Biochemist: A tryptophan sits in a loop at this site on peptide-methionine (R)-S-oxide reductase from Guillardia theta, with a proline and several arginines among its neighbours.

The target is: MQEQKLSREAFRILHDKGTERPFTSELLDEKRRGEYVCAACGSKLFSSQSKFNSGSGWPSFYDKLAAVEITENNVVDRYVNLRREVHCAKCGGHLGHLFEDGFRWKVPTGKRFCINGAALKFEEEEKLSSNK

The starting minibinder, our first working design, is: QSVREQVRERFLEVMGELLPRILASPLVVPLFDLYYAMEDVIKNTKDDERLAEDFEYWIGVIRKRLAAQ

Predicted starting complex, target first:
Amino acid sequence: MQEQKLSREAFRILHDKGTERPFTSELLDEKRRGEYVCAACGSKLFSSQSKFNSGSGWPSFYDKLAAVEITENNVVDRYVNLRREVHCAKCGGHLGHLFEDGFRWKVPTGKRFCINGAALKFEEEEKLSSNK
Amino acid sequence: QSVREQVRERFLEVMGELLPRILASPLVVPLFDLYYAMEDVIKNTKDDERLAEDFEYWIGVIRKRLAAQ
Repeated sequence: MQEQKLSREAFRILHDKGTERPFTSELLDEKRRGEYVCAACGSKLFSSQSKFNSGSGWPSFYDKLAAVEITENNVVDRYVNLRREVHCAKCGGHLGHLFEDGFRWKVPTGKRFCINGAALKFEEEEKLSSNK
Repeated sequence: QSVREQVRERFLEVMGELLPRILASPLVVPLFDLYYAMEDVIKNTKDDERLAEDFEYWIGVIRKRLAAQ
């Protein structure tokens, strides 16, 4: 796996728990088949198959791949905080948050992973007819 | 008084003003997403200039969403 250089914004999000401005990610309009990987370490985090338009201003997914880890809330936060932080299990980079409100979009899991697009890179599914 | 303290005080003032409209809005869920994001920005942004600029940007997004519905 090749090392990737992080953009300033990706570093701020992954390492400093920053949040990108809403409606700015190019990934909001990404409709091609493929996978979304961690911008820092390349771990596969989300599939295009689970991507949906939530209208929130951030990329949204209703399911995750194995390298996404969910931070559990403590007892108090569970009752006053309706979201859980999610991060890359390999590098620890902050990605965004999980909400349990996916039923509002009738998604299969009832879950909404609301993710900073700058923490992701899209890898298009390779086509069989590529040049040699 | 630090930039972060000034931003947080203004955040509370503006949110107090807007909260009844947010709660009555059909867009209440995405508006709360923006509220949570602003809490994160205030908590986690290290650069004071970036913090002040982002705060104004996010307030603008909330006001625009409320004005539309």

Structural biologist: That tryptophan is target W58; the binder has its own W58 too. Replacements are always in the binder, and the partners they touch belong to the target. All structures and outcomes here are computed, not measured.

Biochemist: Binder Y57, in helix 3, lies against target R21 and P22 and hydrogen-bonds to the P22 backbone. What does Y57->E do?

Structural biologist: Predicted binding is reduced, and the mutant has no reliable placement. Glutamate could pair with arginine, but that apparently cannot make up for the ring.

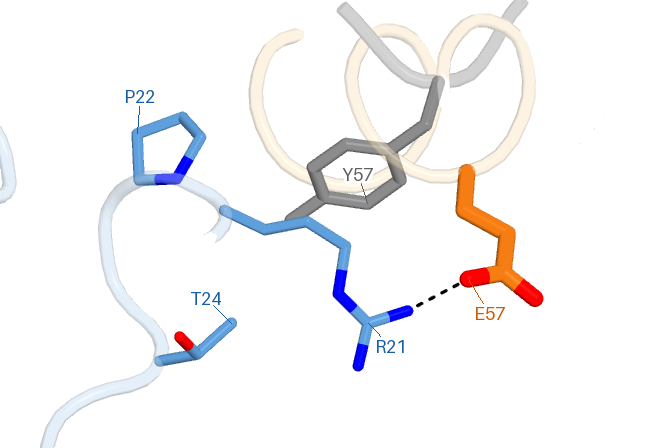
Y57->E beside target R21, P22 and T24, with the old side chain gray, the new one orange and target residues blue. Each close-up shows one of several predicted models, with close polar atoms joined by dashes; the discussion ignores those that don't recur across predictions.

Biochemist: And Y57->F, against the same partners?

Structural biologist: It is predicted to be harmless, without a gain, so tyrosine stays. Phenylalanine still covers R21 and P22, suggesting that the ring matters more than the hydrogen bond.

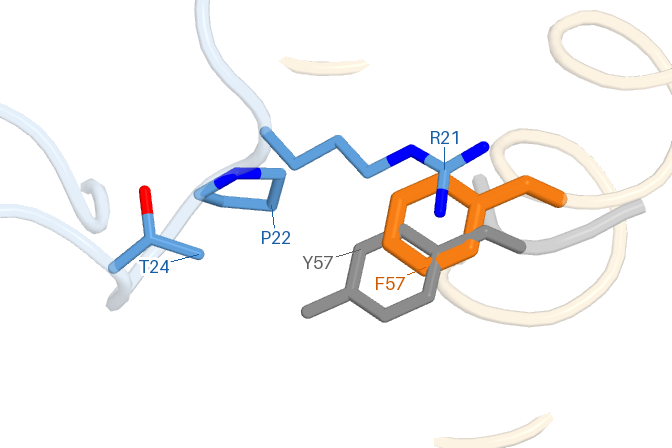
Y57->F beside target R21, P22 and T24.

Biochemist: What about L34->P + R50->G + E53->S? In helix 2, L34 touches target P22 and W58. In helix 3, R50 salt-bridges E9 and touches R12, while E53 grazes R21.

Structural biologist: The modelled interface deteriorates, leaving no trustworthy pose. Proline and glycine may both destabilize their helices, though no replacement can be singled out.

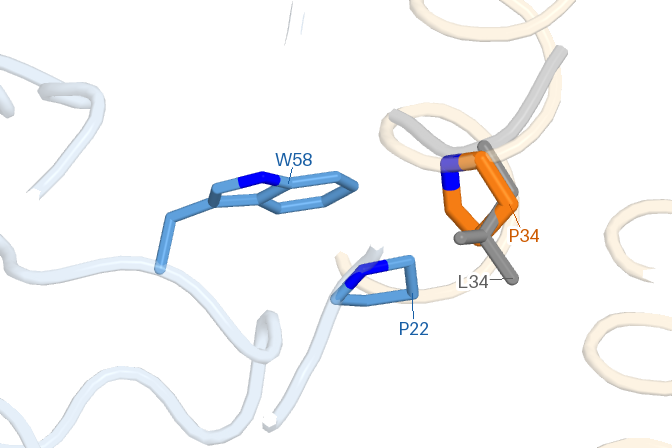
L34->P with target P22 and W58.

Biochemist: In helix 2, D33 salt-bridges target R112, and N44 touches K17 and hydrogen-bonds to its backbone. How does D33->Y + N44->E + Y57->W fare?

Structural biologist: It is expected to reduce affinity greatly. The new contacts are uncertain, but losing the salt bridge while adding two bulky rings could contribute.

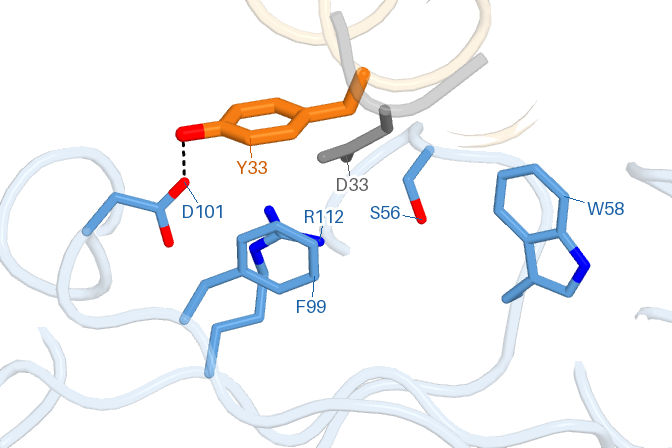
D33->Y among target S56, W58, F99, D101 and R112.

Biochemist: R50 pairs with target E9 but also sits near the positive R12. What happens with R50->Y?

Structural biologist: Predicted binding is essentially unchanged, and arginine stays. Tyrosine only brushes R12 and R21, and binder Y57 loses its packing against P22. Perhaps relieved repulsion offsets the lost attraction.

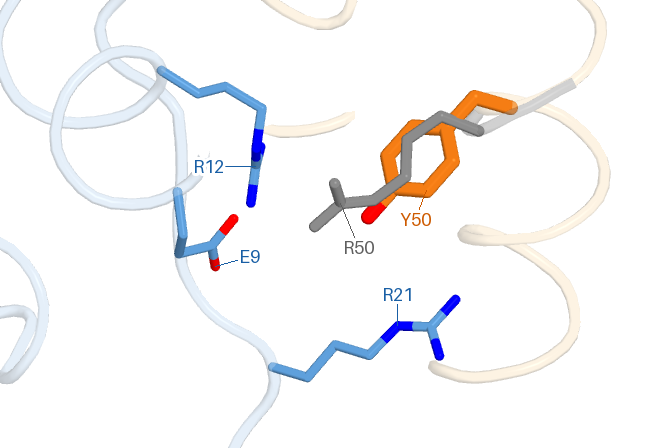
R50->Y near target E9, R12 and R21.

Biochemist: V29, in helix 2, rests on target R104. What of V29->E + D33->E + Y57->Q, which also alters the partners of R112 and P22?

Structural biologist: The modelled interface deteriorates sharply, with no dependable pose. Removing the ring at 57 is a plausible cause, although either glutamate may add to it.

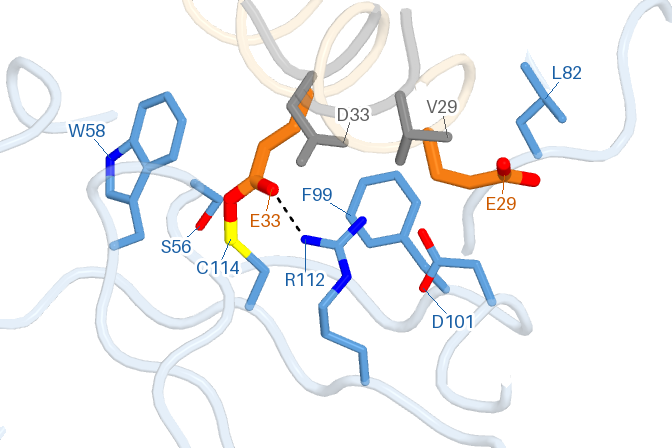
D33->E and V29->E, with target residues including S56, W58, F99 and R112.

Biochemist: And Y57->K alone, where the ring meets R21 and P22?

Structural biologist: That is predicted to be very harmful. The binder cannot be placed confidently; presumably it loses ring packing and is also repelled by target R21.

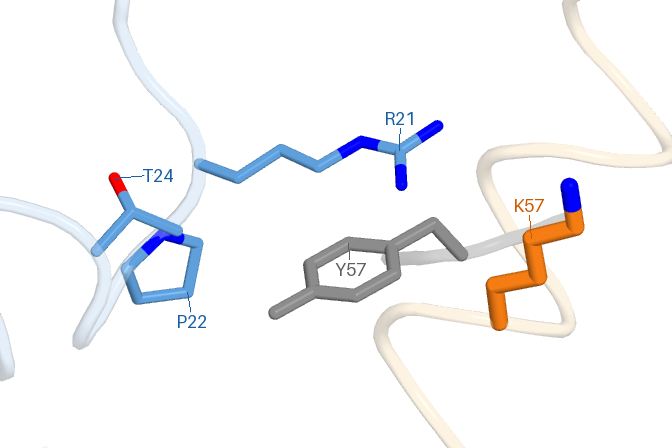
Y57->K beside target R21, P22 and T24.

Biochemist: What does N44->Y do, given the asparagine's hydrogen bond to the target K17 backbone?

Structural biologist: Predicted binding is greatly improved, and this mutant becomes the working design. The hydrogen bond goes, but tyrosine still lies against K17. Its broad ring may suit the hydrocarbon part of lysine's side chain.

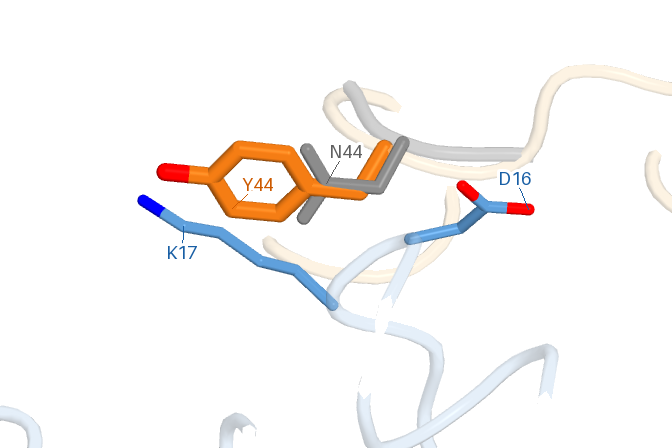
N44->Y with target D16 and K17.

Biochemist: A37, in helix 2, sits against target W58. How about A37->N?

Structural biologist: It is expected to reduce affinity substantially. Asparagine keeps that contact, reaches T19 and hydrogen-bonds to R83, while binder W58 loses target E20. Fitting a larger, polar group here probably costs more than the added contacts return.

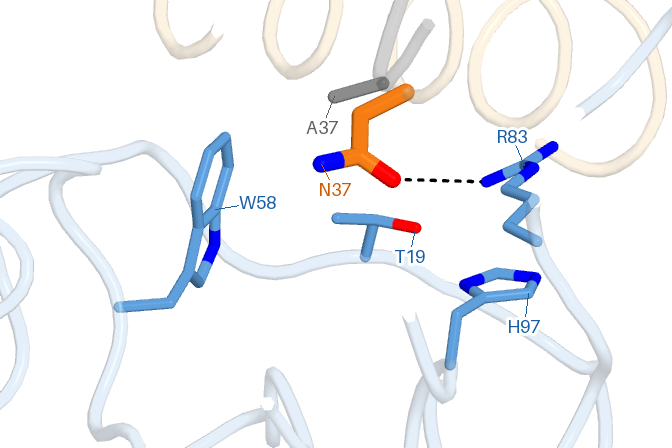
A37->N among target T19, W58, R83 and H97.

Biochemist: Consider P30->Q + E39->L + W58->Y. In helix 2, P30 grazes target G55 and E39 has no lasting partner. Binder W58, in helix 3, spans target T19 through P22 and target W58.

Structural biologist: The modelled interface improves markedly, and all three join the working design. Q30 hydrogen-bonds to the S54 backbone and lies along G55 and S56. Y58 keeps target P22 and W58, while L39 has no steady partner. Better loop contact and removing a helical proline may help, but the credit cannot be divided.

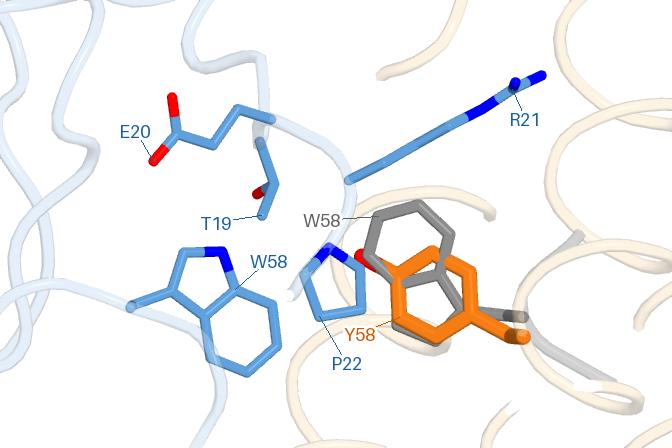
Binder W58->Y with target T19, E20, R21, P22 and W58.

Biochemist: What about Y36->H + A37->L + R65->Q? Y36, in helix 2, now skims target R83 and F99, and A37 meets target W58. R65, in helix 3, touches F23 and hydrogen-bonds to the G55 backbone.

Structural biologist: Predicted binding is severely reduced, and no reliable pose emerges. Leucine may crowd the target tryptophan, consistent with A37->N, though the other replacements could share the blame.

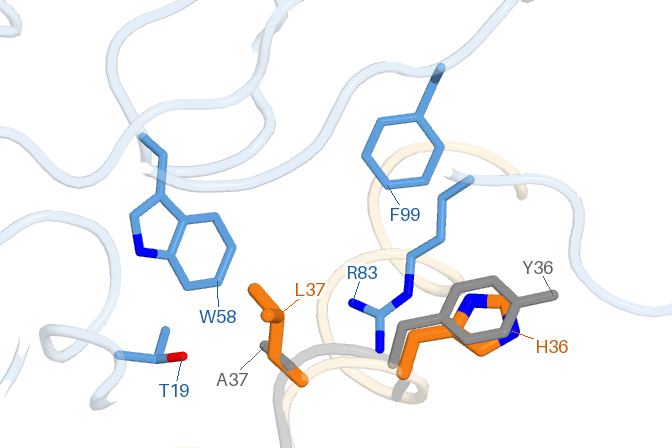
A37->L and Y36->H near target T19, W58, R83 and F99.

Biochemist: And R50->E + G60->K + R65->M, all in helix 3? The arginines contact target E9 and F23 respectively, and G60 has no regular partner.

Structural biologist: The set is predicted to be harmless but no better, so it is not kept. E50 salt-bridges R12, K60 stays unengaged, and M65 holds F23 without the G55 hydrogen bond. Position 50 seems able to use either charge.

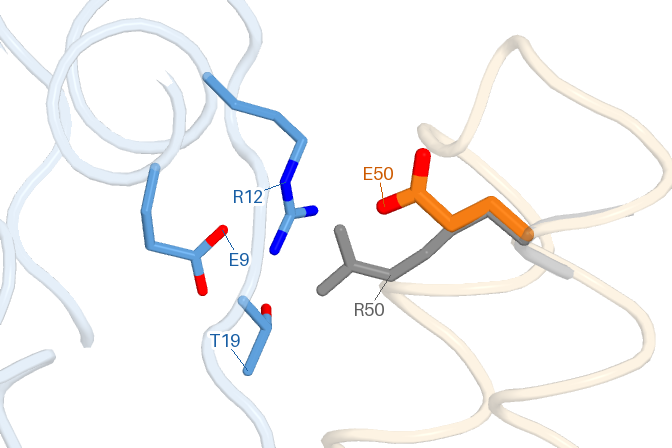
R50->E near target E9, R12 and T19.

Biochemist: Y44 rests on target K17. What follows from Y44->L?

Structural biologist: The modelled interface deteriorates greatly. Leucine still touches K17, while binder K46 loses its salt bridge to D16. With asparagine also inferior, a flat ring seems to offer something that hydrophobicity alone does not.

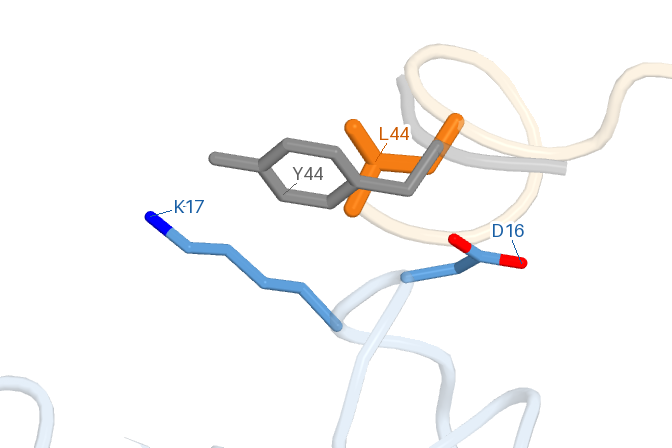
Y44->L with target D16 and K17.

Biochemist: How does Q30->P + L39->M + Y44->N compare? Q30 holds target S54 through S56, L39 lacks a partner, and Y44 covers K17.

Structural biologist: It is expected to reduce affinity considerably. P30 merely grazes G55, M39 remains unengaged, and N44 regains its backbone hydrogen bond. Losing Y44 could be enough to explain this, so the worth of Q30 remains unresolved.

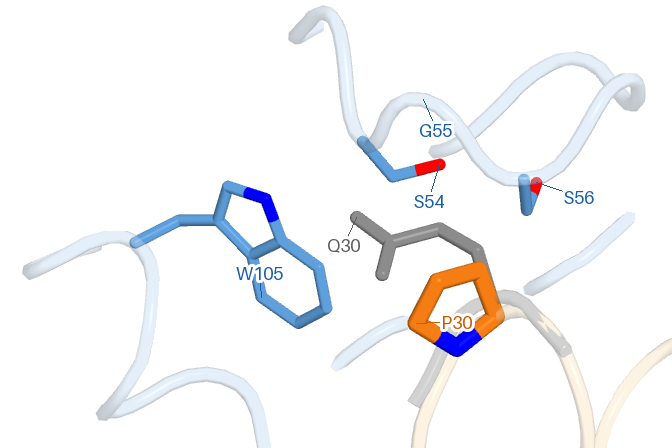
Q30->P near target S54, G55, S56 and W105.

Biochemist: D54, in helix 3, salt-bridges target R21. What about D54->S?

Structural biologist: Predicted binding is much reduced. Serine hardly reaches R21, and although other contacts shift, the lost charge pair is the likeliest cause.

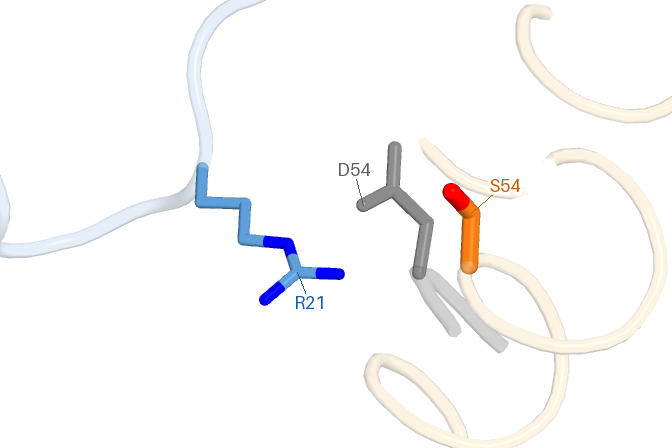
D54->S beside target R21.

Biochemist: Take L34->T + V41->A + K46->R. L34 touches target P22 and W58, V41 in helix 2 skims T19, and K46 in the binder's loop pairs with D16.

Structural biologist: Predicted binding is about the same, so the working design stands. T34 only brushes target W58, and A41 and R46 have no steady partners. Binder Y58 also leaves that tryptophan while D33 gains contact with it. The contacts do not readily explain this tolerance.

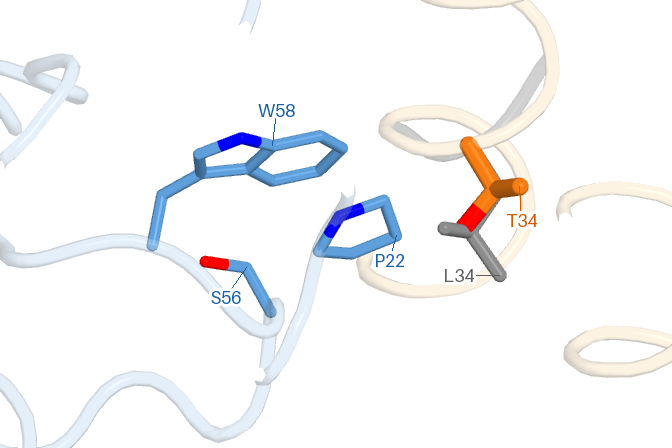
L34->T with target P22, S56 and W58.

Biochemist: And R50->M + D54->E + Y57->N, where the old residues engage target E9, R21 and P22?

Structural biologist: This mutant is predicted to be very harmful. M50 touches R12, E54 preserves the R21 salt bridge, and N57 meets R21 but loses P22. The missing ring again seems the best suspect, though it is not isolated here.

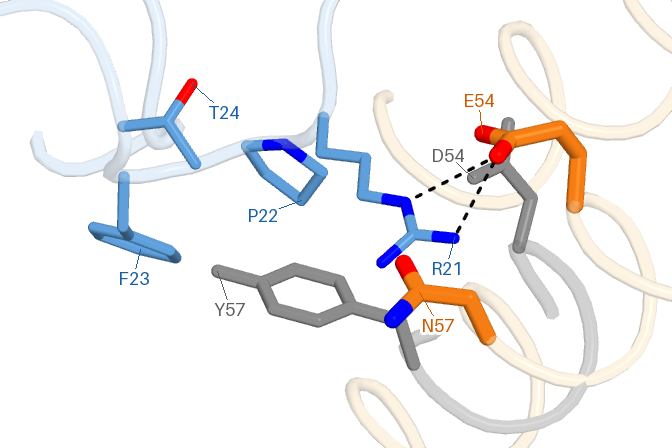
Y57->N and D54->E near target R21, P22, F23 and T24.

Biochemist: Which design comes out best overall?

Structural biologist: The one carrying P30->Q + E39->L + N44->Y + W58->Y, whose interface is confidently modelled and whose predicted binding is greatly improved over the start.

Its sequence is: QSVREQVRERFLEVMGELLPRILASPLVVQLFDLYYAMLDVIKYTKDDERLAEDFEYYIGVIRKRLAAQ

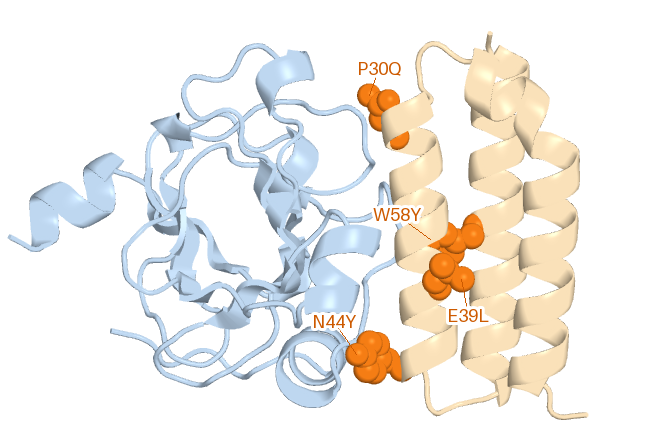
The final complex, with the target pale blue, the binder pale orange and side chains that differ from the start as orange spheres.

Biochemist: So what does this target want from a binder?

Structural biologist: The predictions favor aromatic rings at binder 44, against target K17, and at 57, where tyrosine or phenylalanine covers R21 and P22. They favor a small alanine at 37 against target W58, and an acid at 54 for R21. Binder D33 and D40 likewise pair with R112 and R83, although neither is tested alone. Glutamine at 30, along the S54 loop, and tyrosine at 58, on target P22 and W58, are favored as a set with L39.

Position 50 is permissive, and 34, 46 and 65 tolerate some change in combination. The predictions argue against charged or small polar residues at 57, larger side chains at 37, leucine or asparagine at 44, losing the charge at 54 and, probably, helix breakers within the contacting helices.